# Antibody design against a nonstructural protein

The target is a nonstructural protein, with this sequence: MTQTLYSIYDSVSQLHTAPAPFVNEATAIRSFANLINNDDSPYAINYRDYSLFRIGEWKDSAGTVTPFPAPEFVVSGRDVLQRGDEEDVRNSI

The starting antibody Fv, numbered sequentially along each of VH and VL: VH: EVKLVESGGGLVQPGGSLSLSCAASGFTFSDQSMTWVRQPPGKALEWLALILSPKLGSTTEYSASVKGRFTISRDNSQSILYLQMNALRAEDSATYYCTREDPYILTMAYWGQGTTLTVSS VL: DIQMTQSPASLSVSVGETVTITCRATKNIRYAVAWYQQKQGRSPQLLVYAASKLVDGVPSRFSGSGSGTQFSLRINSLQSEDFGNYYCQHNYYRRPTFGGGTKLEIK

Here is the predicted structure of the unmutated complex.
Amino acid sequence: MTQTLYSIYDSVSQLHTAPAPFVNEATAIRSFANLINNDDSPYAINYRDYSLFRIGEWKDSAGTVTPFPAPEFVVSGRDVLQRGDEEDVRNSI
Amino acid sequence: EVKLVESGGGLVQPGGSLSLSCAASGFTFSDQSMTWVRQPPGKALEWLALILSPKLGSTTEYSASVKGRFTISRDNSQSILYLQMNALRAEDSATYYCTREDPYILTMAYWGQGTTLTVSS
Amino acid sequence: DIQMTQSPASLSVSVGETVTITCRATKNIRYAVAWYQQKQGRSPQLLVYAASKLVDGVPSRFSGSGSGTQFSLRINSLQSEDFGNYYCQHNYYRRPTFGGGTKLEIK
């Protein structure tokens, strides 16, 4: 079966995380949103720096990766934040 | 190549209404949050409104200066961003830009040429 | 909301001079500052993001610096094409705010 590969881009390090496969984009977005909105997550404090990208396909039956011509933006950490930016006291001063 | 083209500007009387549009091409429009920014003649840029991608419910945010009078919306099948402007005032006279962030730098890197609204009696 | 106070409002300088434009935020915004150039009749063009990072293709005579609440755009050895308006912007929140602008004129 074929799954889309997703990575998290960190605009500070300018690096993508190791990619992970998801059955569909909604589950990838949910996973990313959970990281951004979880108070215990290292992504929650600096959510502004992170974005989710899709980068290719994973075929588990062959053990092969087919990359997209370029990484494709999915959502940003700011976009998936459930609390308002102005209510985020951890990112104030 | 990312391209944004605004249209619909013109001359309107105070209290009137006008709808602006922004035709987008060169990227997957439905994947992107989109923004309107305006600039009164000889004055600074002012952010107006944001609409998130449909994957996030197309949630909107507005500046206090336009909330309740302006409505941002999108047609993802045609790749068009809209700004419906009601109860127009003289201070709404400006060049209006649609913008999009570059996804890697999370900063407004893509701007249209702008369309100009004049509100005068 | 975060306000960005930009100074000076205008500068009159000669080609070859070095200028510095400053921007002050009303709260700590770390490095979440961008700088734009806007020539007359044109849309804004992004020069600097994340306070100090140059967009590809921007001449190295431009540099950004600062963190927290104080930020600067420096232009070394001004060229004739550098005259125009400059704006700082925070993108710390989803709702960005722009500085009041600096008009850079030829003397």
């Amino acid at each position: 079966m074929t799954q889309t590969l997703y990575s998290i881009y960190d605009s500070v390090s300018q690096l993508h995380t190791a990619p992970a496969p998801f059955v569909n984009e909604a589950t990838a977005i949910r996973s990313f949103a959970n990281l951004i909105n979880n108070d215990d997550s290292p992504y929650a404090i600096n959510y502004r720096d992170y974005s989710l990208f899709r980068i290719g396909e994973w075929k588990d039956s062959a053990g092969t990766v087919t990359p997209f011509p370029a990484p494709e933006f999915v959502v940003s950490g700011r976009d998936v934040l459930q609390r308002g930016d102005e209510e985020d006291v951890r990112n104030s001063i | 190549e990312v391209k944004l083209v605004e249209s619909g500007g013109g001359l309107v009387q105070p209290g009137g209404s006008l709808s602006l549009s922004c035709a987008a091409s060169g990227f997957t429009f439905s994947d992107q949050s989109m923004t309107w920014v305006r600039q009164p003649p000889g004055k600074a840029l002012e952010w107006l409104a944001l609409i998130l991608s449909p994957k996030l419910g197309s949630t909107t945010e507005y500046s206090a200066s336009v909330k309740g009078r302006f409505t941002i919306s999108r047609d993802n099948s045609q790749s068009i961003l809209y700004l419906q402007m009601n109860a127009l005032r003289a201070e709404d006279s400006a060049t209006y830009y649609c913008t999009r962030e570059d996804p890697y730098i999370l900063t407004m890197a893509y701007w249209g040429q702008g369309t100009t609204l004049t509100v005068s009696s | 909301d975060i306000q960005m106070t930009q100074s000076p409002a205008s500068l009159s300088v000669s080609v070859g001079e070095t200028v510095t434009i400053t921007c002050r935020a009303t709260k700590n915004i770390r490095y979440a500052v961008a700088w734009y150039q806007q020539k007359q009749g044109r849309s804004p063009q992004l020069l600097v993001y994340a306070a100090s990072k140059l967009v590809d293709g921007v001449p190295s005579r431009f540099s950004g610096s600062g963190s927290g609440t104080q930020f600067s755009l420096r232009i070394n050895s001004l060229q004739s094409e550098d005259f125009g308006n400059y704006y700082c912007q925070h993108n710390y929140y989803r709702r960005p705010t722009f500085g009041g602008g600096t008009k850079l004129e030829i003397k």

All structures and binding effects here, however plausible, are computed rather than measured.

1. Does VH Y104V/VL R94Y enhance binding? No, predicted binding falls. Valine at VH 104 still touches the target's Y9 and F53. In CDR-L3, tyrosine at VL 94 rests against target R83 but gives up arginine's hydrogen bonds with target R78 and D85. The pose shifts, and VH D31 loses its salt bridge to target R54. Either substitution could be responsible.

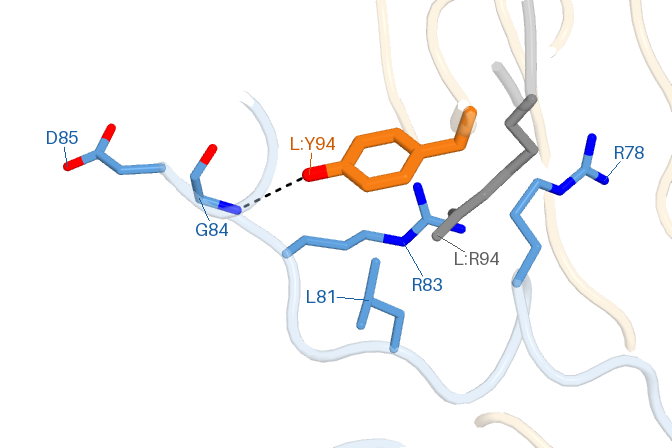
VL R94Y near target R78, R83 and D85, with the old side chain gray, the new one orange and the target's residues blue. The close-ups each come from a single predicted structure, whose polar contacts are dashed; the description keeps to bonds found in a majority of the models.

2. What's the verdict on VL Y93L? Neutral, with predicted binding about the same. Tyrosine lies against target D85 and E86, while leucine reaches only D85. The aromatic ring seems dispensable, and the starting design stays.

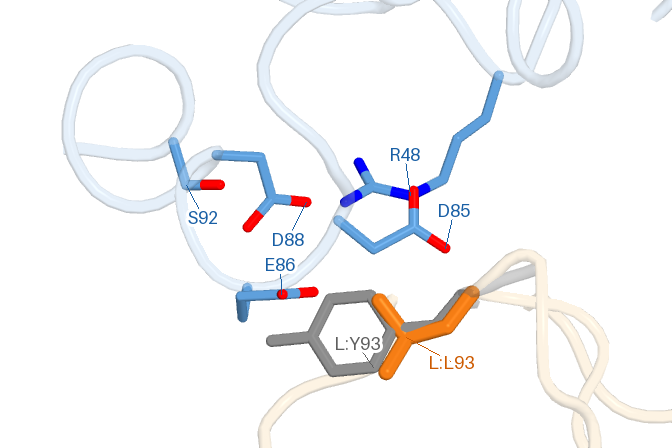
VL Y93L near target D85 and E86.

3. How does VH P103L/VL R94Y bind compared with the best design so far? Far more weakly, in the prediction. Leucine keeps proline's contact with target F73. Tyrosine again trades the VL 94 hydrogen bonds for contact with target R83, and neighbouring VL Y92 lets go of target R48 and N91. Recurring in two losses makes R94Y a suspect, though removing proline may also loosen CDR-H3.

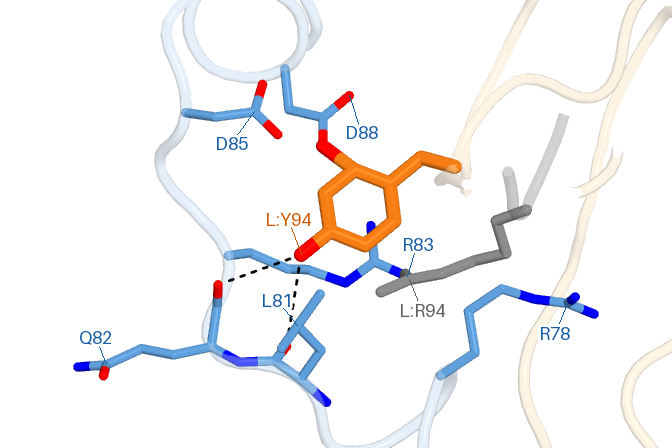
VL R94Y beside target R78, R83 and D85.

4. Is VH L106D/VL R94P worth making? Probably not, as binding is predicted to fall sharply. The complex cannot be modelled reliably, so the new contacts are unknown. Aspartate might be repelled by target D49, which the leucine grazes, and proline can donate none of the hydrogen bonds arginine could. Both explanations are guesses.

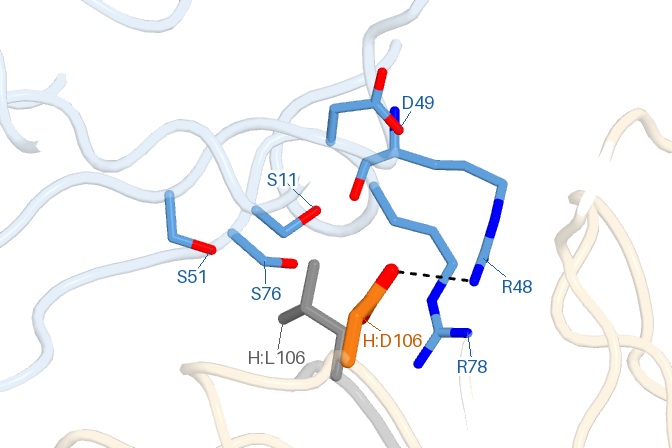
VH L106D with target R48, D49, S51 and R78.

5. Is VL A32Y a neutral change? No, it is predicted to be beneficial. Alanine in CDR-L1 has no consistent contact, whereas tyrosine lies against target R48 and D49 and hydrogen-bonds to N46 and D49. VH E101 also gains a salt bridge to target R48. A large ring with a polar tip probably fills unused space here, and this becomes the best design so far.

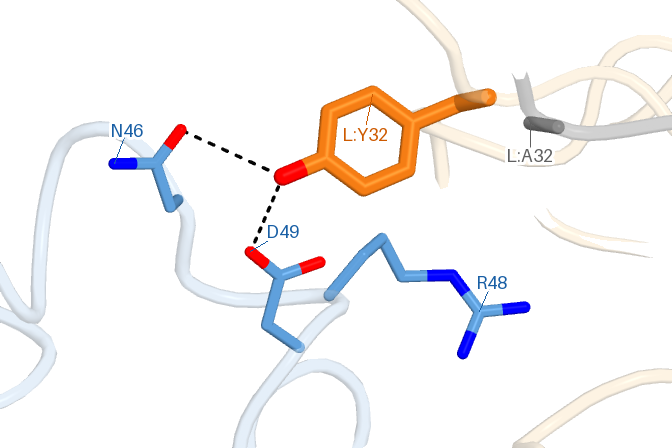
VL A32Y with target N46, R48 and D49.

6. Would VL R30W lose grip on the target? No, the modelled grip stays about the same. Arginine touches target I45 and hydrogen-bonds to target N46 and N91, while tryptophan finds no lasting partner. Those polar contacts may be worth little more than the water they displace. Arginine stays.

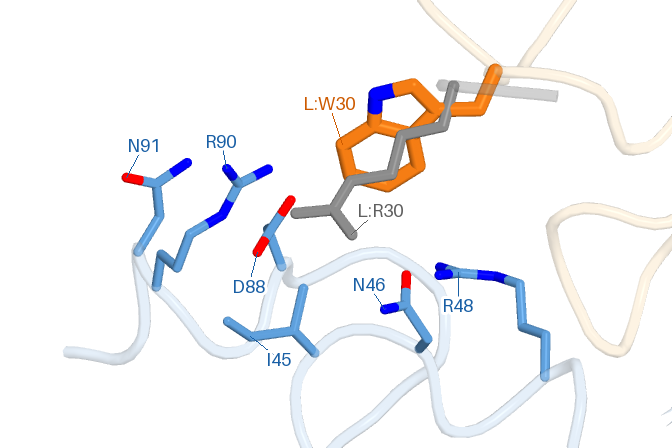
VL R30W near target I45, N46 and N91.

7. Does VH L106N/VL K53R enhance binding? Yes, predicted binding improves. Asparagine in CDR-H3 keeps leucine's backbone hydrogen bond to target R48 and replaces contact with D49, Y50 and S51 by hydrogen bonds to S51 and the R48 backbone. In CDR-L2, lysine only brushes target S11 and V12, but arginine settles against V12 and bonds to its backbone. Either could explain the gain, and both are carried forward.

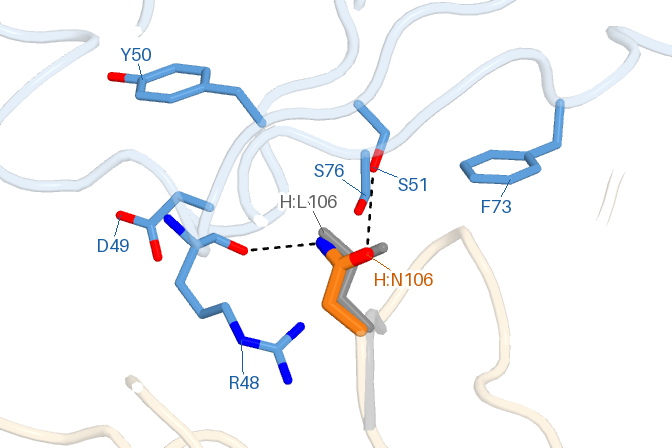
VH L106N among target R48, D49, Y50 and S51.

8. What's the verdict on VL Y93D? Neutral, with little change in predicted binding. Tyrosine now sits against target D88, and aspartate merely skims target R78. The salt bridge from VH E101 to target R48 also disappears, without evident cost. The substitution is not kept.

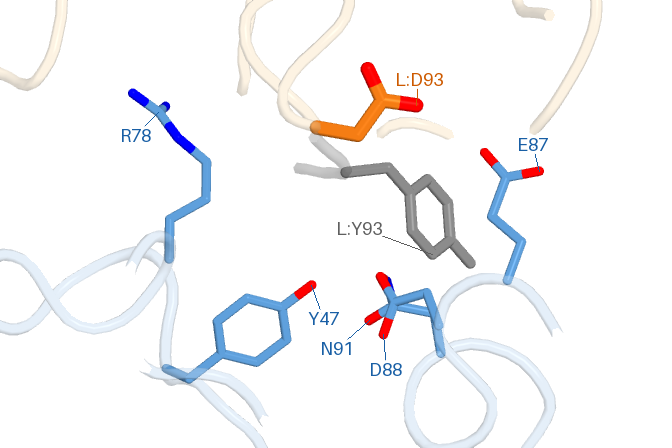
VL Y93D near target R78 and D88.

9. How does VH D31F compare with the best design so far? It is predicted to bind about as well. The CDR-H1 salt bridge to target R54 gives way to a ring resting against the same arginine. Aromatic rings often pair well with arginine, which may make this an even trade. Aspartate stays.

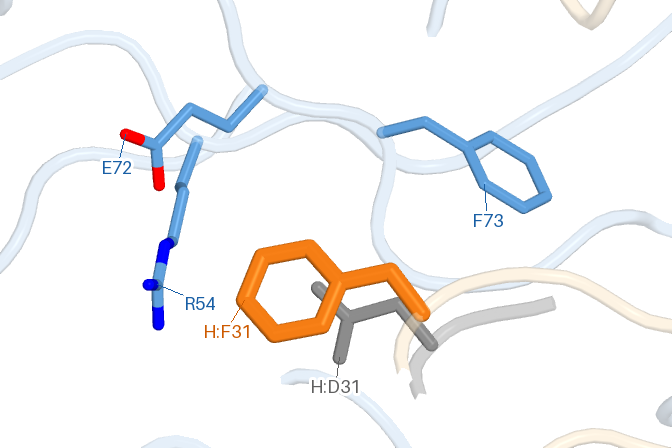
VH D31F beside target R54.

10. Is VL Y31F/N91G worth making? Probably not, since weaker binding is expected. Phenylalanine keeps target V12 but, lacking the hydroxyl, loses the hydrogen bond and contact with D49. With glycine, the VL 91 backbone bonds to target R78 instead of R48. The pose moves, and VH S33 parts from target D79. The missing hydroxyl, a floppier CDR-L3 or both could be the cause.

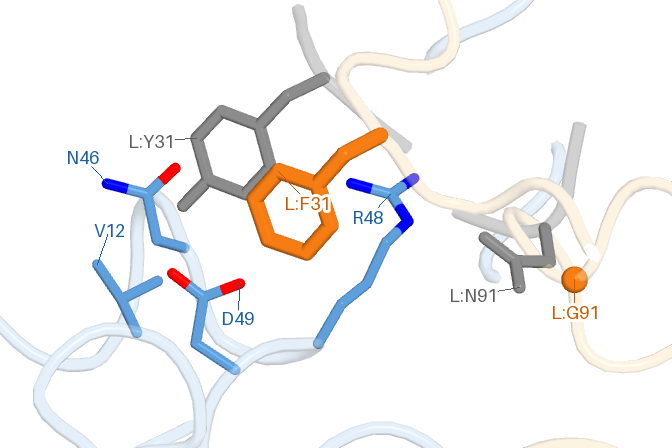
VL Y31F/N91G with target V12, R48 and D49.

11. Is VH D31E/VL Y31R neutral for binding? Yes, according to the prediction. Glutamate preserves the salt bridge to target R54 but approaches the like-charged E25. Arginine at VL 31 loses target V12 and forms a salt bridge with D49, perhaps standing in for tyrosine's hydrogen bond. Neither is kept.

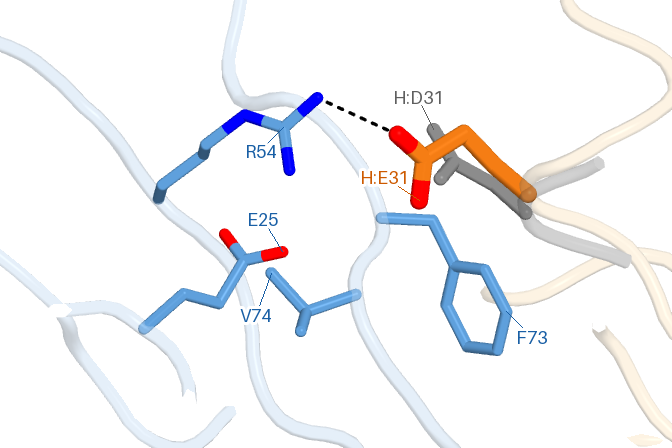
VH D31E near target E25 and R54.

12. Would VL Y93K loosen the grip? No, the predicted grip is about the same. Lysine leaves target D88, touches D85 and hydrogen-bonds to the backbone of D85 and E87. With leucine, aspartate and lysine all tolerated, this position seems to care little about charge or shape. Tyrosine remains.

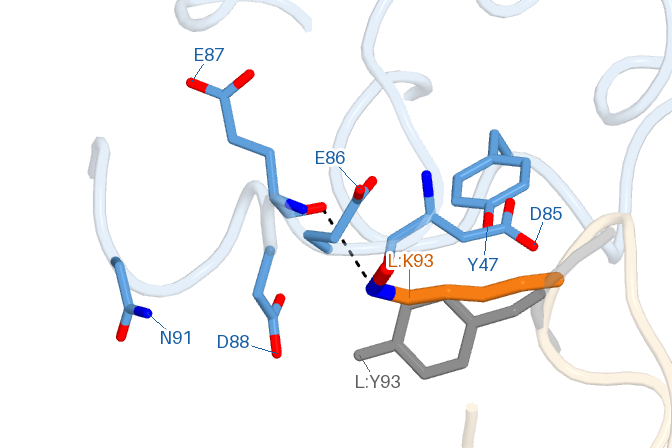
VL Y93K near target D85, E87 and D88.

13. Does VH L50E enhance binding? No, it reduces predicted binding. Leucine in CDR-H2 rests against target R78, and glutamate forms salt bridges with both R78 and R83. The contacts look attractive and do not explain the loss. One possibility is that stripping water from the new charge costs more than the bridges repay. Leucine stays.

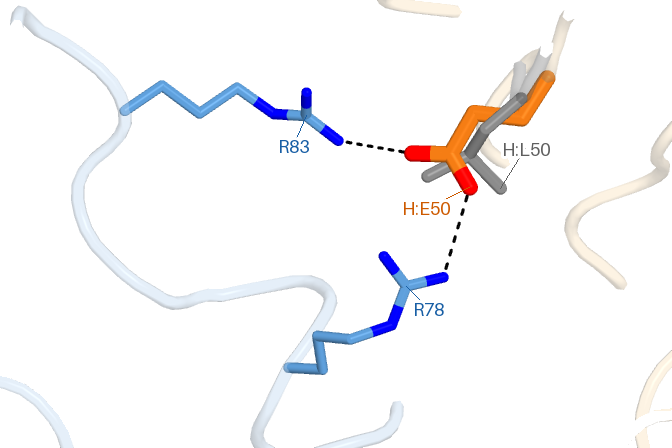
VH L50E with target R78 and R83.

14. What's the verdict on VL Y32S? Unfavourable, with weaker predicted binding. Serine offers a hydroxyl but is too short to keep the hydrogen bond to target D49, and it hardly reaches R48. The salt bridge between VH E101 and target R48 goes too. Together with round 5, this suggests that tyrosine's bulk and reach matter, and it is retained.

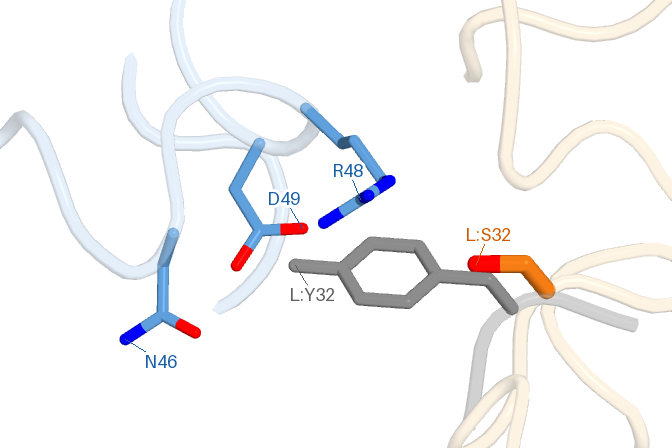
VL Y32S near target R48 and D49.

15. How does VL Y49Q bind compared with the best design so far? Much the same, in the prediction. This framework tyrosine only grazes target Q14, and glutamine makes no persistent contact, so there is probably little to lose. The design is left as it is.

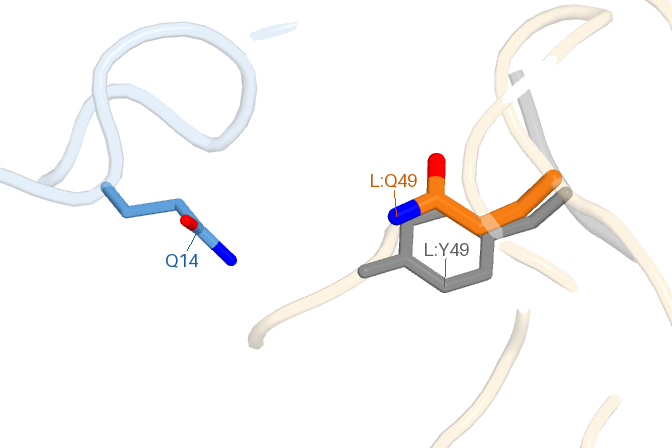
VL Y49Q near target Q14.

16. Is VH K55N/VL Y92F worth making? Not for binding, as little change is expected. Asparagine turns lysine's salt bridge with target E25 into a hydrogen bond and keeps I29. It loses target V74 and V75, but also removes a positive charge near R54. Phenylalanine at VL 92 stays against target Y47 and R48, loses the hydrogen bond to the I45 backbone and shifts its own backbone bond from Y47 to R48. Gains and losses may cancel, and neither substitution is kept.

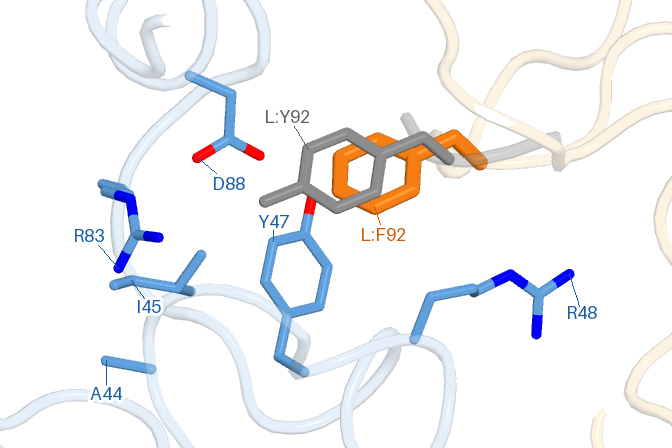
VL Y92F with target I45, Y47 and R48.

17. Is VL Y92E a neutral change? No, it is predicted to help, and it is kept. Glutamate gives up tyrosine's bond to the target I45 backbone, but lies against Y47 and hydrogen-bonds to it, while its own backbone bonds to R48. VL Y93 also comes to rest on target Y47. Phenylalanine made the same backbone bond to R48 in round 16's neutral pair, so the side-chain bond to Y47 is the likelier source of the gain.

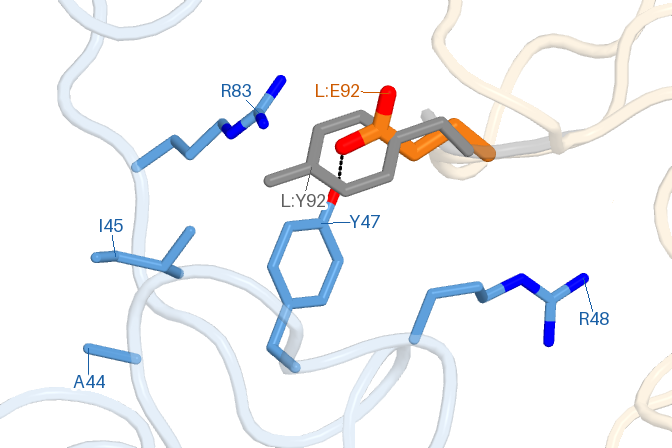
VL Y92E with target I45, Y47 and R48.

The best design overall carries VH L106N and VL A32Y/K53R/Y92E. It has a confidently modelled interface and is predicted to bind far better than the start.

Its sequence is: VH: EVKLVESGGGLVQPGGSLSLSCAASGFTFSDQSMTWVRQPPGKALEWLALILSPKLGSTTEYSASVKGRFTISRDNSQSILYLQMNALRAEDSATYYCTREDPYINTMAYWGQGTTLTVSS VL: DIQMTQSPASLSVSVGETVTITCRATKNIRYYVAWYQQKQGRSPQLLVYAASRLVDGVPSRFSGSGSGTQFSLRINSLQSEDFGNYYCQHNEYRRPTFGGGTKLEIK

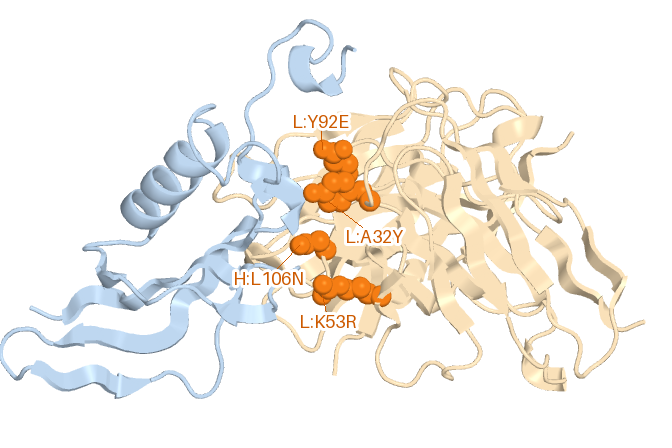
The whole final complex, with the target pale blue, the binder pale orange and side chains that differ from the start as orange spheres.

So what does this target want? The predictions favor a close, hydrogen-bonded fit along its Y47, R48 and D49. The clearest preferences are tyrosine at VL 32, where alanine and serine fall short, and glutamate at VL 92. Asparagine at VH 106 and arginine at VL 53 are favored as a pair, bonding to the target backbone at R48 and at S11 and V12, respectively. VL 31 appears to suit a side chain that can bond to target D49.

The rest of the modelled interface rests on VH P103 and Y104 against target Y9, F53 and F73, on VH S33, L52 and L56 around target D79, and on VH E101 pairing with target R48 and R78. VH 31 and VL 30, 49 and 93 tolerate the changes tried.

The predictions argue against glutamate in place of leucine at VH 50, despite its salt bridges. They also favor keeping VL R94, whose every replacement fares worse, though always alongside another substitution. The same shared blame counsels caution with VH P103L, Y104V and L106D, and with VL Y31F/N91G.